Minibinder substitutions against a Methanosarcinales helix-hairpin-helix domain-containing protein

The target was a helix-hairpin-helix domain-containing protein from Methanosarcinales, possibly just one domain of it.

Target sequence: MNKMRFDVKCVKECLAKNKIVYTVRTWEGYTALSNVEVEGIGPCTKKRLMRVTGKEDLTKYLSLSGFGSLDDWWSKIRSFGACSGWLFEVRVIPVYSFSLPERFL

Starting binder: QKKFNQYYLDDLDDEIADILNEAGIDKFEKELSKLVKSKIKQGYSQKEIDIIIDRAKKIFEIAKKNGGKYPII

The two are predicted to dock like this:
């Protein structure tokens, strides 16, 4: 399972608190849906959603991005040299959702 | 077991950034060489190694312009 890191505190806190976060990365990757390990949180699904070419692409995802405004989010993306990127959904896999199916009880 | 390596490359930038941010710019090449040697032992192809090196060069150039760090959002 690949390791996915979050260096921006508000993004990682959003994932930990809400069990989901939307984040923008420059690397498209080869796989649209995979499992990743996030340190301090555990296994997550990572899903590639769309190419991002402008901050208006991010409007509907802002509330689960960890940022307080679209301008703050976009400014942070641009500060890492990104001209465009890929939007990913990262969702915590609940450990307790691995309960035995009732047919085995 | 060795599968189609594209999946293992999807989060390559995060792995390289860990190395850079821990080792610093001055030691990055030495520590990157250890990663490359490890991937060769794991059976990564030359094409896959070339991808790793290309991503590392891009990350290194951004880090030089960003105070020696490559933060991941």
């Amino acid at each position: 399972m690949n390791k996915m890191r979050f260096d921006v505190k508000c993004v990682k806190e959003c994932l930990a608190k809400n069990k989901i976060v939307y984040t923008v990365r420059t690397w498209e990757g080869y796989t649209a849906l995979s499992n990743v390990e996030v340190e301090g949180i555990g296994p997550c699904t990572k899903k590639r959603l769309m190419r991002v070419t402008g901050k208006e692409d991010l409007t509907k995802y802002l509330s689960l991005s960890g940022f307080g405004s679209l301008d703050d989010w976009w400014s942070k993306i641009r500060s890492f040299g990104a001209c465009s990127g890929w939007l990913f959904e990262v969702r915590v896999i609940p450990v307790y959702s691995f309960s035995l199916p009732e047919r085995f009880l | 077991q060795k599968k189609f390596n594209q999946y293992y490359l999807d989060d390559l930038d995060d792995e390289i950034a860990d190395i850079l941010n821990e080792a610093g710019i001055d030691k990055f090449e030495k520590e990157l060489s250890k990663l490359v040697k490890s991937k060769i032992k794991q059976g990564y192809s030359q094409k896959e190694i070339d991808i790793i090196i290309d991503r590392a060069k891009k990350i290194f150039e951004i880090a030089k312009k960003n105070g020696g760090k490559y933060p991941i959002i």

All structures and effects on binding were computed by a prediction model, not measured.

The first candidate carried I72M. Binder loop residue I72 lay against target R5 and R25 and formed backbone hydrogen bonds with target D7 and V8. By the model, the candidate was less likely to bind than the starting design, which remained the running best. It could not be placed reliably on the target, so no contacts were available to explain the result.

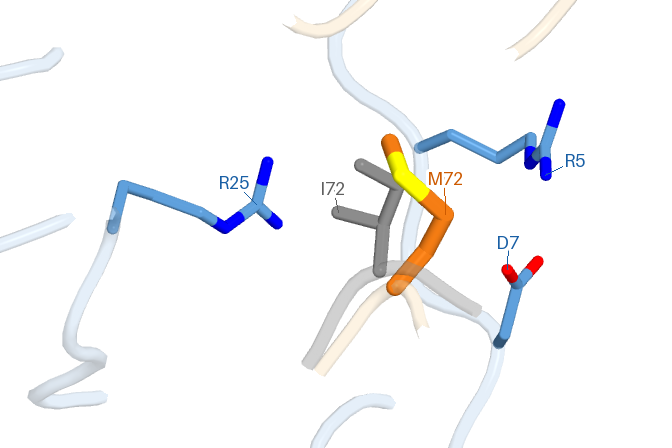
I72M beside target R5, D7 and R25, with the old side chain gray, the new one orange and target residues blue. Throughout, dashed lines are the polar contacts of just the one model drawn; the text goes by what most predictions agree on, which may be fewer bonds.

Q6M/I72M combined that substitution with one in the binder's first helix, where Q6 rested on target Y30. This pair also lowered the predicted likelihood of binding and was dropped. Its placement was uncertain, and because I72M had already lost ground alone, the effect of Q6M could not be judged.

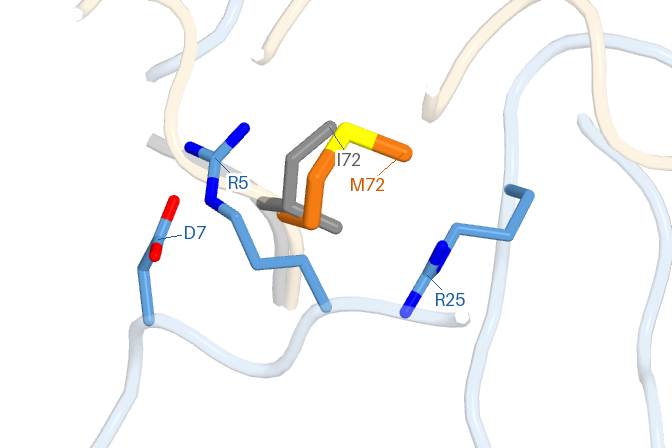
I72M with target R5, D7 and R25.

Y8M/D14Y changed two residues of the first helix. Y8 only grazed target N2, whereas D14 packed against target R5, hydrogen-bonded to its backbone and formed a salt bridge with target R25. The model rated the pair far less likely to bind and found no dependable binding position. Replacing an arginine's acidic partner with a bulky neutral ring was a plausible cause, although neither substitution was tested alone.

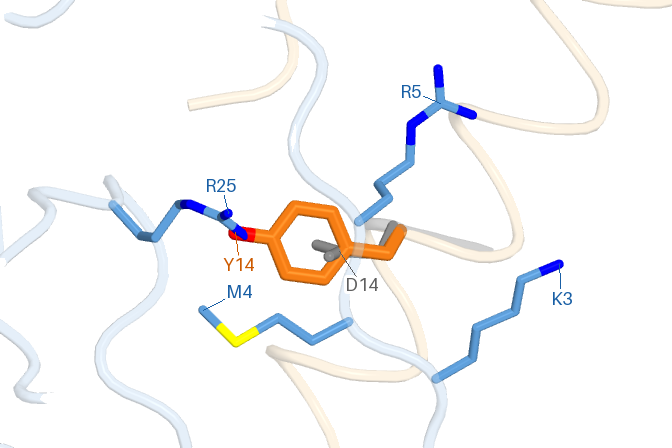
D14Y, overlaid on the earlier design's pose, with target K3, M4, R5 and R25.

I62M altered a residue in the binder's third helix that lightly brushed target F80. Binding became less likely by the model, and the starting design stayed. No trustworthy complex emerged, and so faint an original contact did little to explain the loss.

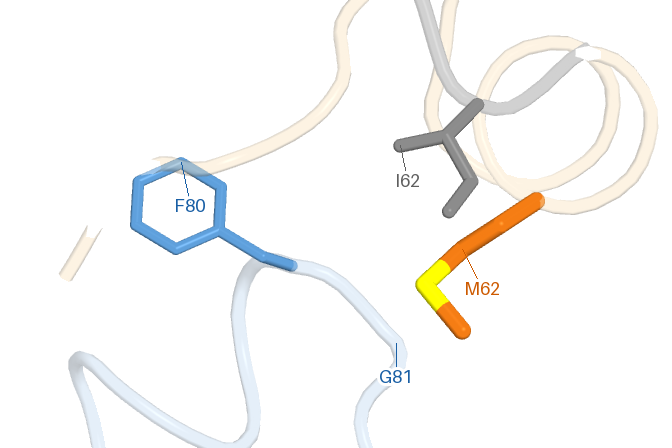
I62M near target F80 and G81.

D10F put an aromatic ring in the first helix. D10 nestled against the target loop at G29, Y30 and T31, hydrogen-bonding to the backbones of Y30 and T31 and to the T31 side chain, while its own backbone bonded to target W27. The candidate came out far less likely to bind in the model, and its position was unresolved. Phenylalanine lacks the carboxylate oxygens that accept such hydrogen bonds and probably crowded the loop as well.

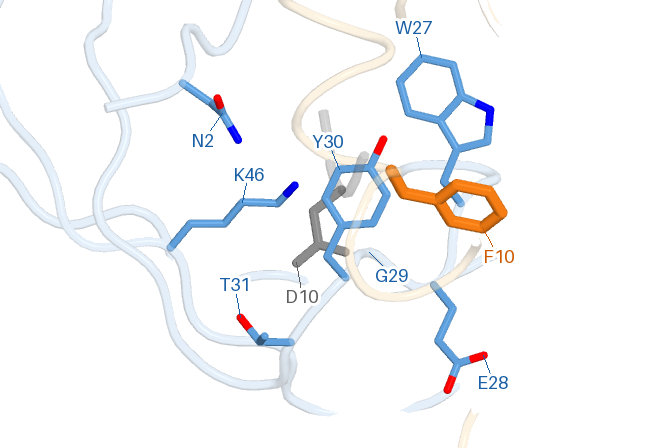
D10F with target N2, W27, E28, G29, Y30, T31 and K46.

I51V/N66Q changed two third-helix residues with only marginal contacts, I51 with target Y30 and N66 with target S79 and F80. The model judged this candidate far more likely to bind, and it became the running best. V51 packed on target W27, Q66 hydrogen-bonded to the backbone of target S79, and binder F4 came to rest on target Y30. The smaller valine may have let the helix settle closer, and the longer glutamine may have reached a partner that asparagine could not, but their shares of the gain were not separated.

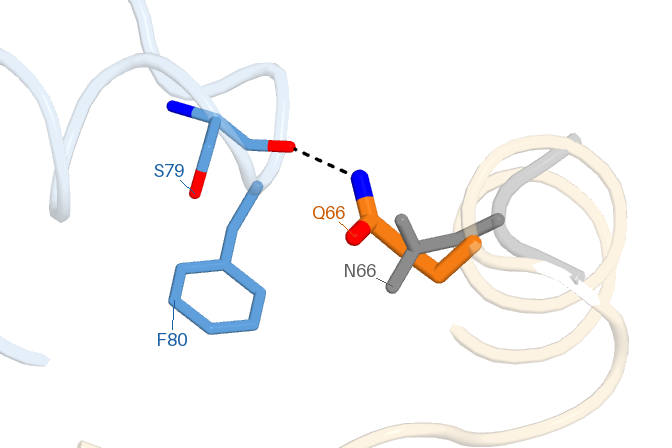
N66Q beside target S79 and F80.

Q6M was then made alone on the new running best, where Q6 still lay against target Y30. It left the binder less likely to bind, by the model, and was not kept. M6 packed on the same tyrosine, while binder F4 no longer did. The contacts gave no firm explanation, though glutamine's polar amide may have suited this spot better than a nonpolar side chain.

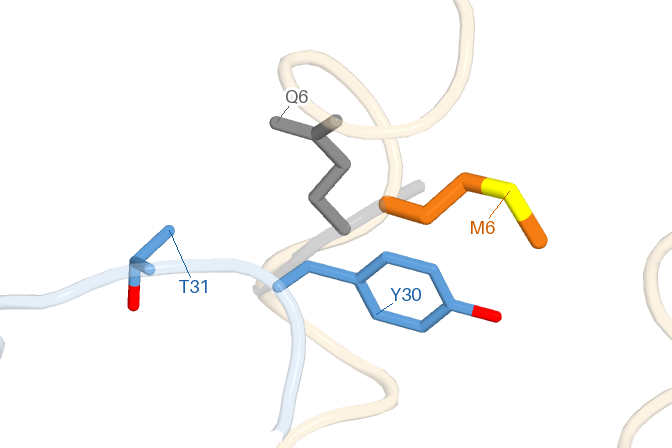
Q6M with target Y30 and T31.

I73L changed the binder's C-terminal residue, which sat among target V8, K76, I77 and F80. The predicted likelihood of binding rose, and the substitution was carried forward. L73 kept V8, I77 and F80, exchanged K76 for target F67, and made a backbone hydrogen bond to target T23 that the preceding running best lacked. Leucine branches farther from the backbone than isoleucine, which probably fitted this hydrophobic pocket better.

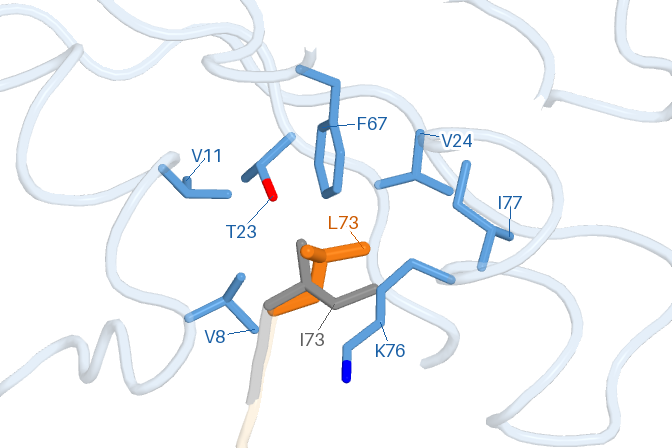
I73L among target V8, V11, T23, V24, F67, K76 and I77.

Q6M was tried on the running best that now included L73, again replacing the glutamine against target Y30. This time the model found the candidate far less likely to bind. M6 still reached Y30, but neighboring binder Y7 lost its packing on target N2 and S34 and its hydrogen bond to the N2 backbone. The start of the helix may have shifted, though that need not have caused the drop. Methionine had now fared worse than glutamine on both designs where it was tested alone.

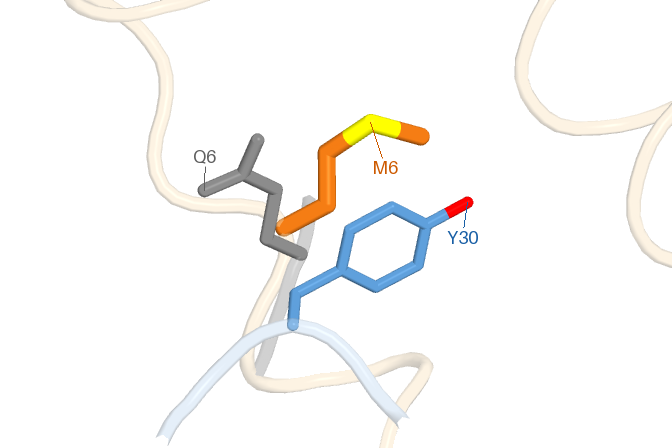
Q6M next to target Y30.

Y7Q/N21R made two substitutions in the first helix. Y7 packed on target N2 and S34, hydrogen-bonded to the backbones of target N2 and N35, and also bonded to N2 through its own backbone. N21 only skimmed target R5 and D7. Predicted binding was much less likely, and the model could not settle on a placement. Loss of the tyrosine's ring and reach, or a new positive charge near target R5, could each have been responsible.

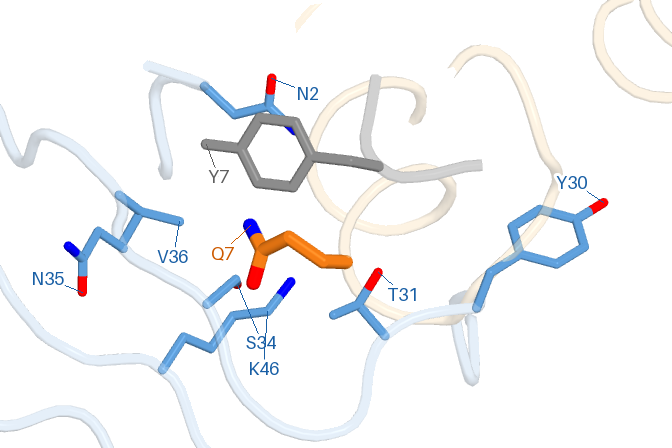
Y7Q, overlaid on the earlier design's pose, with target N2, Y30, T31, S34, N35, V36 and K46.

D14E lengthened an acidic side chain by one carbon. D14 lay against target M4 and R5, hydrogen-bonded to the R5 backbone and paired with the charge of target R25. By the model, the result was far less likely to bind. E14 kept all those interactions, yet binder L73 lost its backbone hydrogen bond to target T23. The contacts hardly accounted for so large a drop, but the extra length may have nudged the binder out of position. Charge alone did not appear to be enough here.

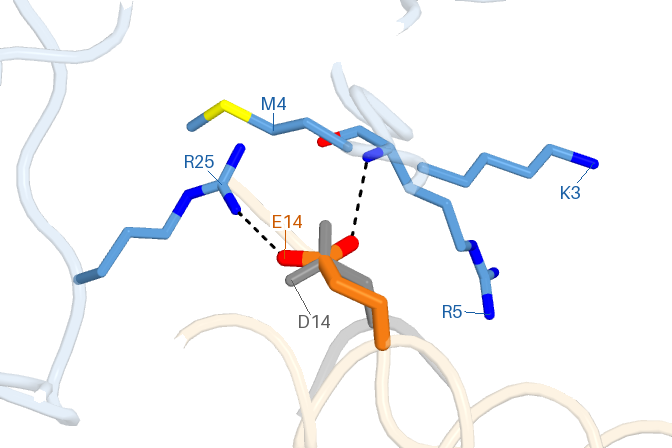
D14E with target K3, M4, R5 and R25.

I72M was made on the running best, which by now contained I51V/N66Q/I73L. Here I72 packed on target R5, D7 and R25 and hydrogen-bonded to D7 through its backbone. The model rated the candidate more likely to bind, making it the new running best. M72 gave up the packing on D7 but kept the other interactions and restored the backbone pairing with target V8 seen in the starting design. Binder D10 also gained a backbone hydrogen bond to target K46. An unbranched side chain may have let the tail align better, but since the same substitution had hurt the starting design, its benefit apparently depended on the intervening changes, perhaps the adjacent L73.

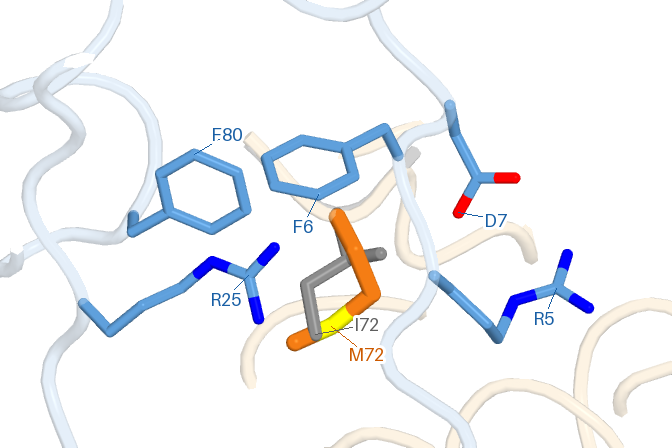
I72M with target R5, F6, D7, R25 and F80.

L73N placed a small amide at the C-terminus, where L73 packed against target V8, F67, I77 and F80 and its backbone bonded to target T23 and R25. The modelled chance of binding fell sharply, and no reliable complex was found. Asparagine resembles leucine in shape, so its polarity was the likely problem in this oily pocket.

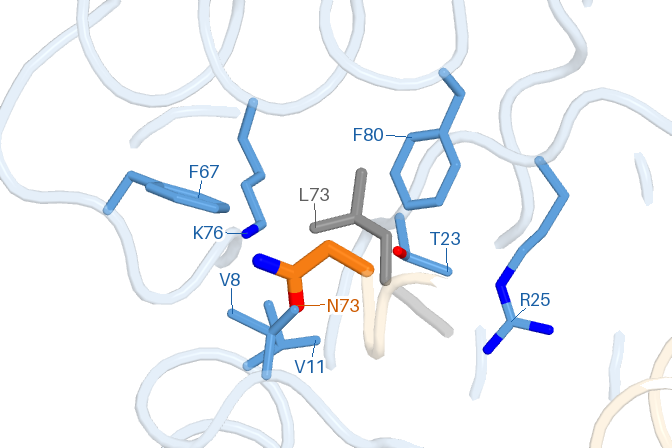
L73N, overlaid on the earlier design's pose, with target V8, V11, T23, R25, F67, K76 and F80.

D10K reversed the charge of the binder residue that hydrogen-bonded to the target loop at Y30 and T31 and, through its backbone, to target K46. This candidate was far less likely to bind, according to the model, which could not position it with any certainty. Like phenylalanine, lysine is larger than aspartate and cannot accept the loop's hydrogen bonds, which probably explained both results. Repulsion from K46 may have added to the cost.

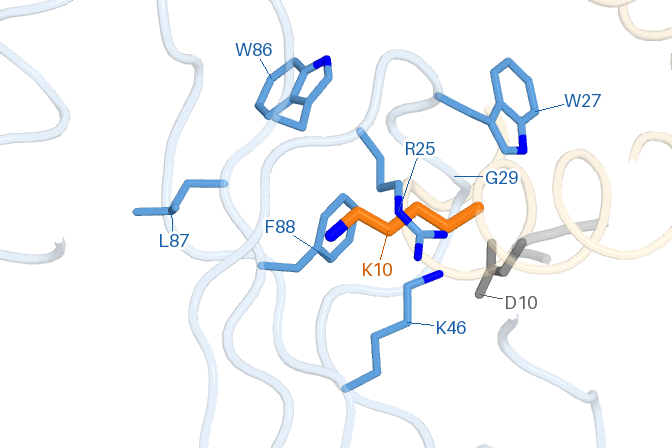
D10K, overlaid on the earlier design's pose, with target R25, W27, G29, K46, W86, L87 and F88.

L9A shortened a first-helix residue whose side chain lay on target Y30 and whose backbone hydrogen-bonded to target W27. The model considered binding much less likely and gave no convincing placement. Alanine could in principle keep the backbone bond, so the loss probably came from removing leucine's hydrophobic bulk beside the tyrosine.

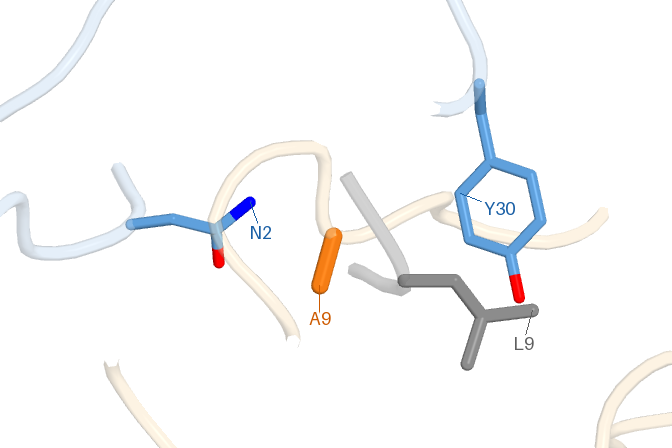
L9A near target N2 and Y30.

F4M replaced a ring in the binder's N-terminal loop that rested on target Y30. The candidate was about as likely to bind as the running best, by the model, and was not adopted. M4 of the binder made no consistent target contact. Binder D10 gained a backbone hydrogen bond to target W27, while binder Y7 lost its packing on target N2 and S34 and its bond to the N2 backbone. The F4 ring therefore seemed dispensable, and the similar contact losses with Q6M were unlikely to be the whole reason for its results.

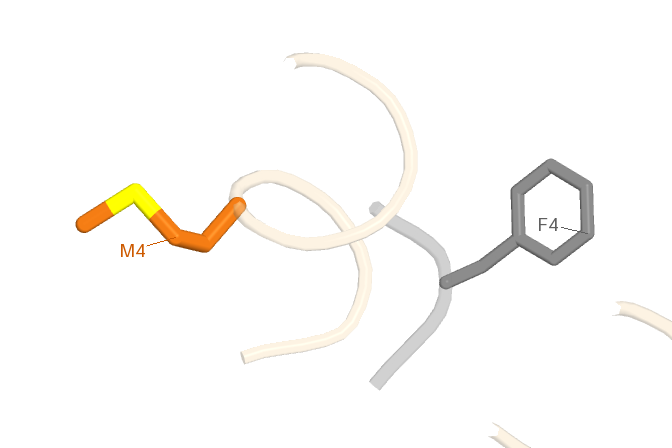
F4M, with the old binder overlaid on the new pose and no target residue close enough to draw.

L73Q put a longer amide in place of the leucine seated among target V8, F67, I77 and F80. It made the binder far less likely to bind in the model, with no well-defined position on the target. Together with L73N, this suggested that the pocket disfavored a polar amide of either length.

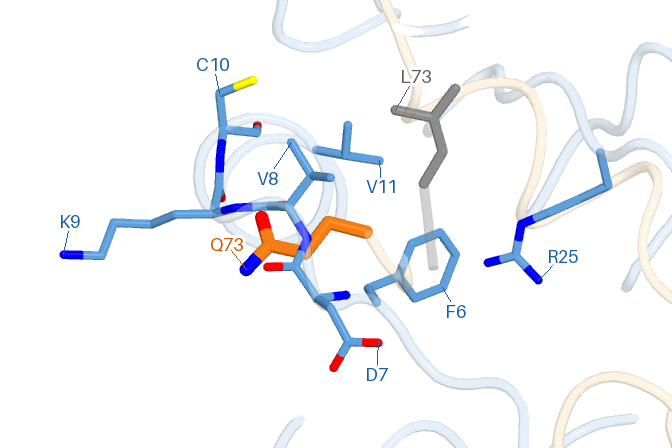
L73Q, overlaid on the earlier design's pose, with target F6, D7, V8, K9, C10, V11 and R25.

R55E reversed a charge in the third helix, where R55 hydrogen-bonded to target T26 and lay against target W27. By the model, this candidate was less likely to bind, and the running best stood. E55 still packed on W27 but lost the T26 bond. Binder L12 and D13 picked up contacts with W27 and T26, respectively, while binder F4 left target Y30 and binder Y7 lost contacts with target N2. Arginine's reach and its ability to stack a positive charge on tryptophan probably suited the site better.

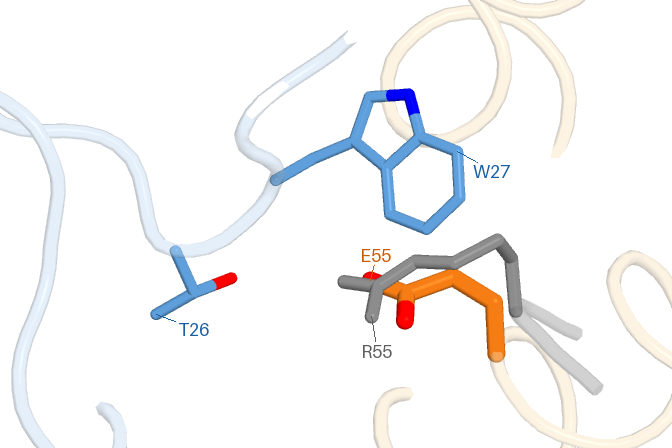
R55E beside target T26 and W27.

The best design overall carried I51V/N66Q/I72M/I73L. The model placed it confidently and rated it far more likely to bind than the starting design.

Final binder: QKKFNQYYLDDLDDEIADILNEAGIDKFEKELSKLVKSKIKQGYSQKEIDVIIDRAKKIFEIAKKQGGKYPML

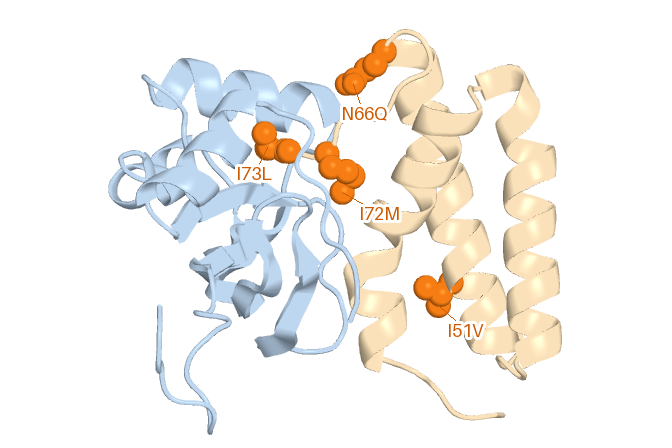
The whole final complex, with the target pale blue, the binder pale orange and the side chains that differ from the start as orange spheres.

The predictions favored a binder that held this target with its first helix and C-terminal tail, supported by its third helix. In the first helix, they favored short acids: D10 against the target loop from G29 to T31, and D14 between target R5 and R25. Binder L9 supplied hydrophobic bulk on target Y30, and glutamine was preferred to methionine at position 6. Binder Y7 lay by target N2, and binder D11 and D18 formed salt bridges with target K46 and R5, but none of these was tested alone.

In the tail, the model favored leucine at position 73 for the pocket of target V8, F67, I77 and F80. Position 72 paired its backbone with target D7 and V8, and methionine helped there only once the other retained substitutions were present. In the third helix, the predictions favored R55 by target T26 and W27, along with the V51/Q66 pair reaching target W27 and S79.

The changes to avoid, by the model, were polar amides at binder position 73, bulky or positive side chains at 10, even a slightly longer acid at 14, truncation at 9, an acid at 55 and, on the starting design at least, methionine at 62.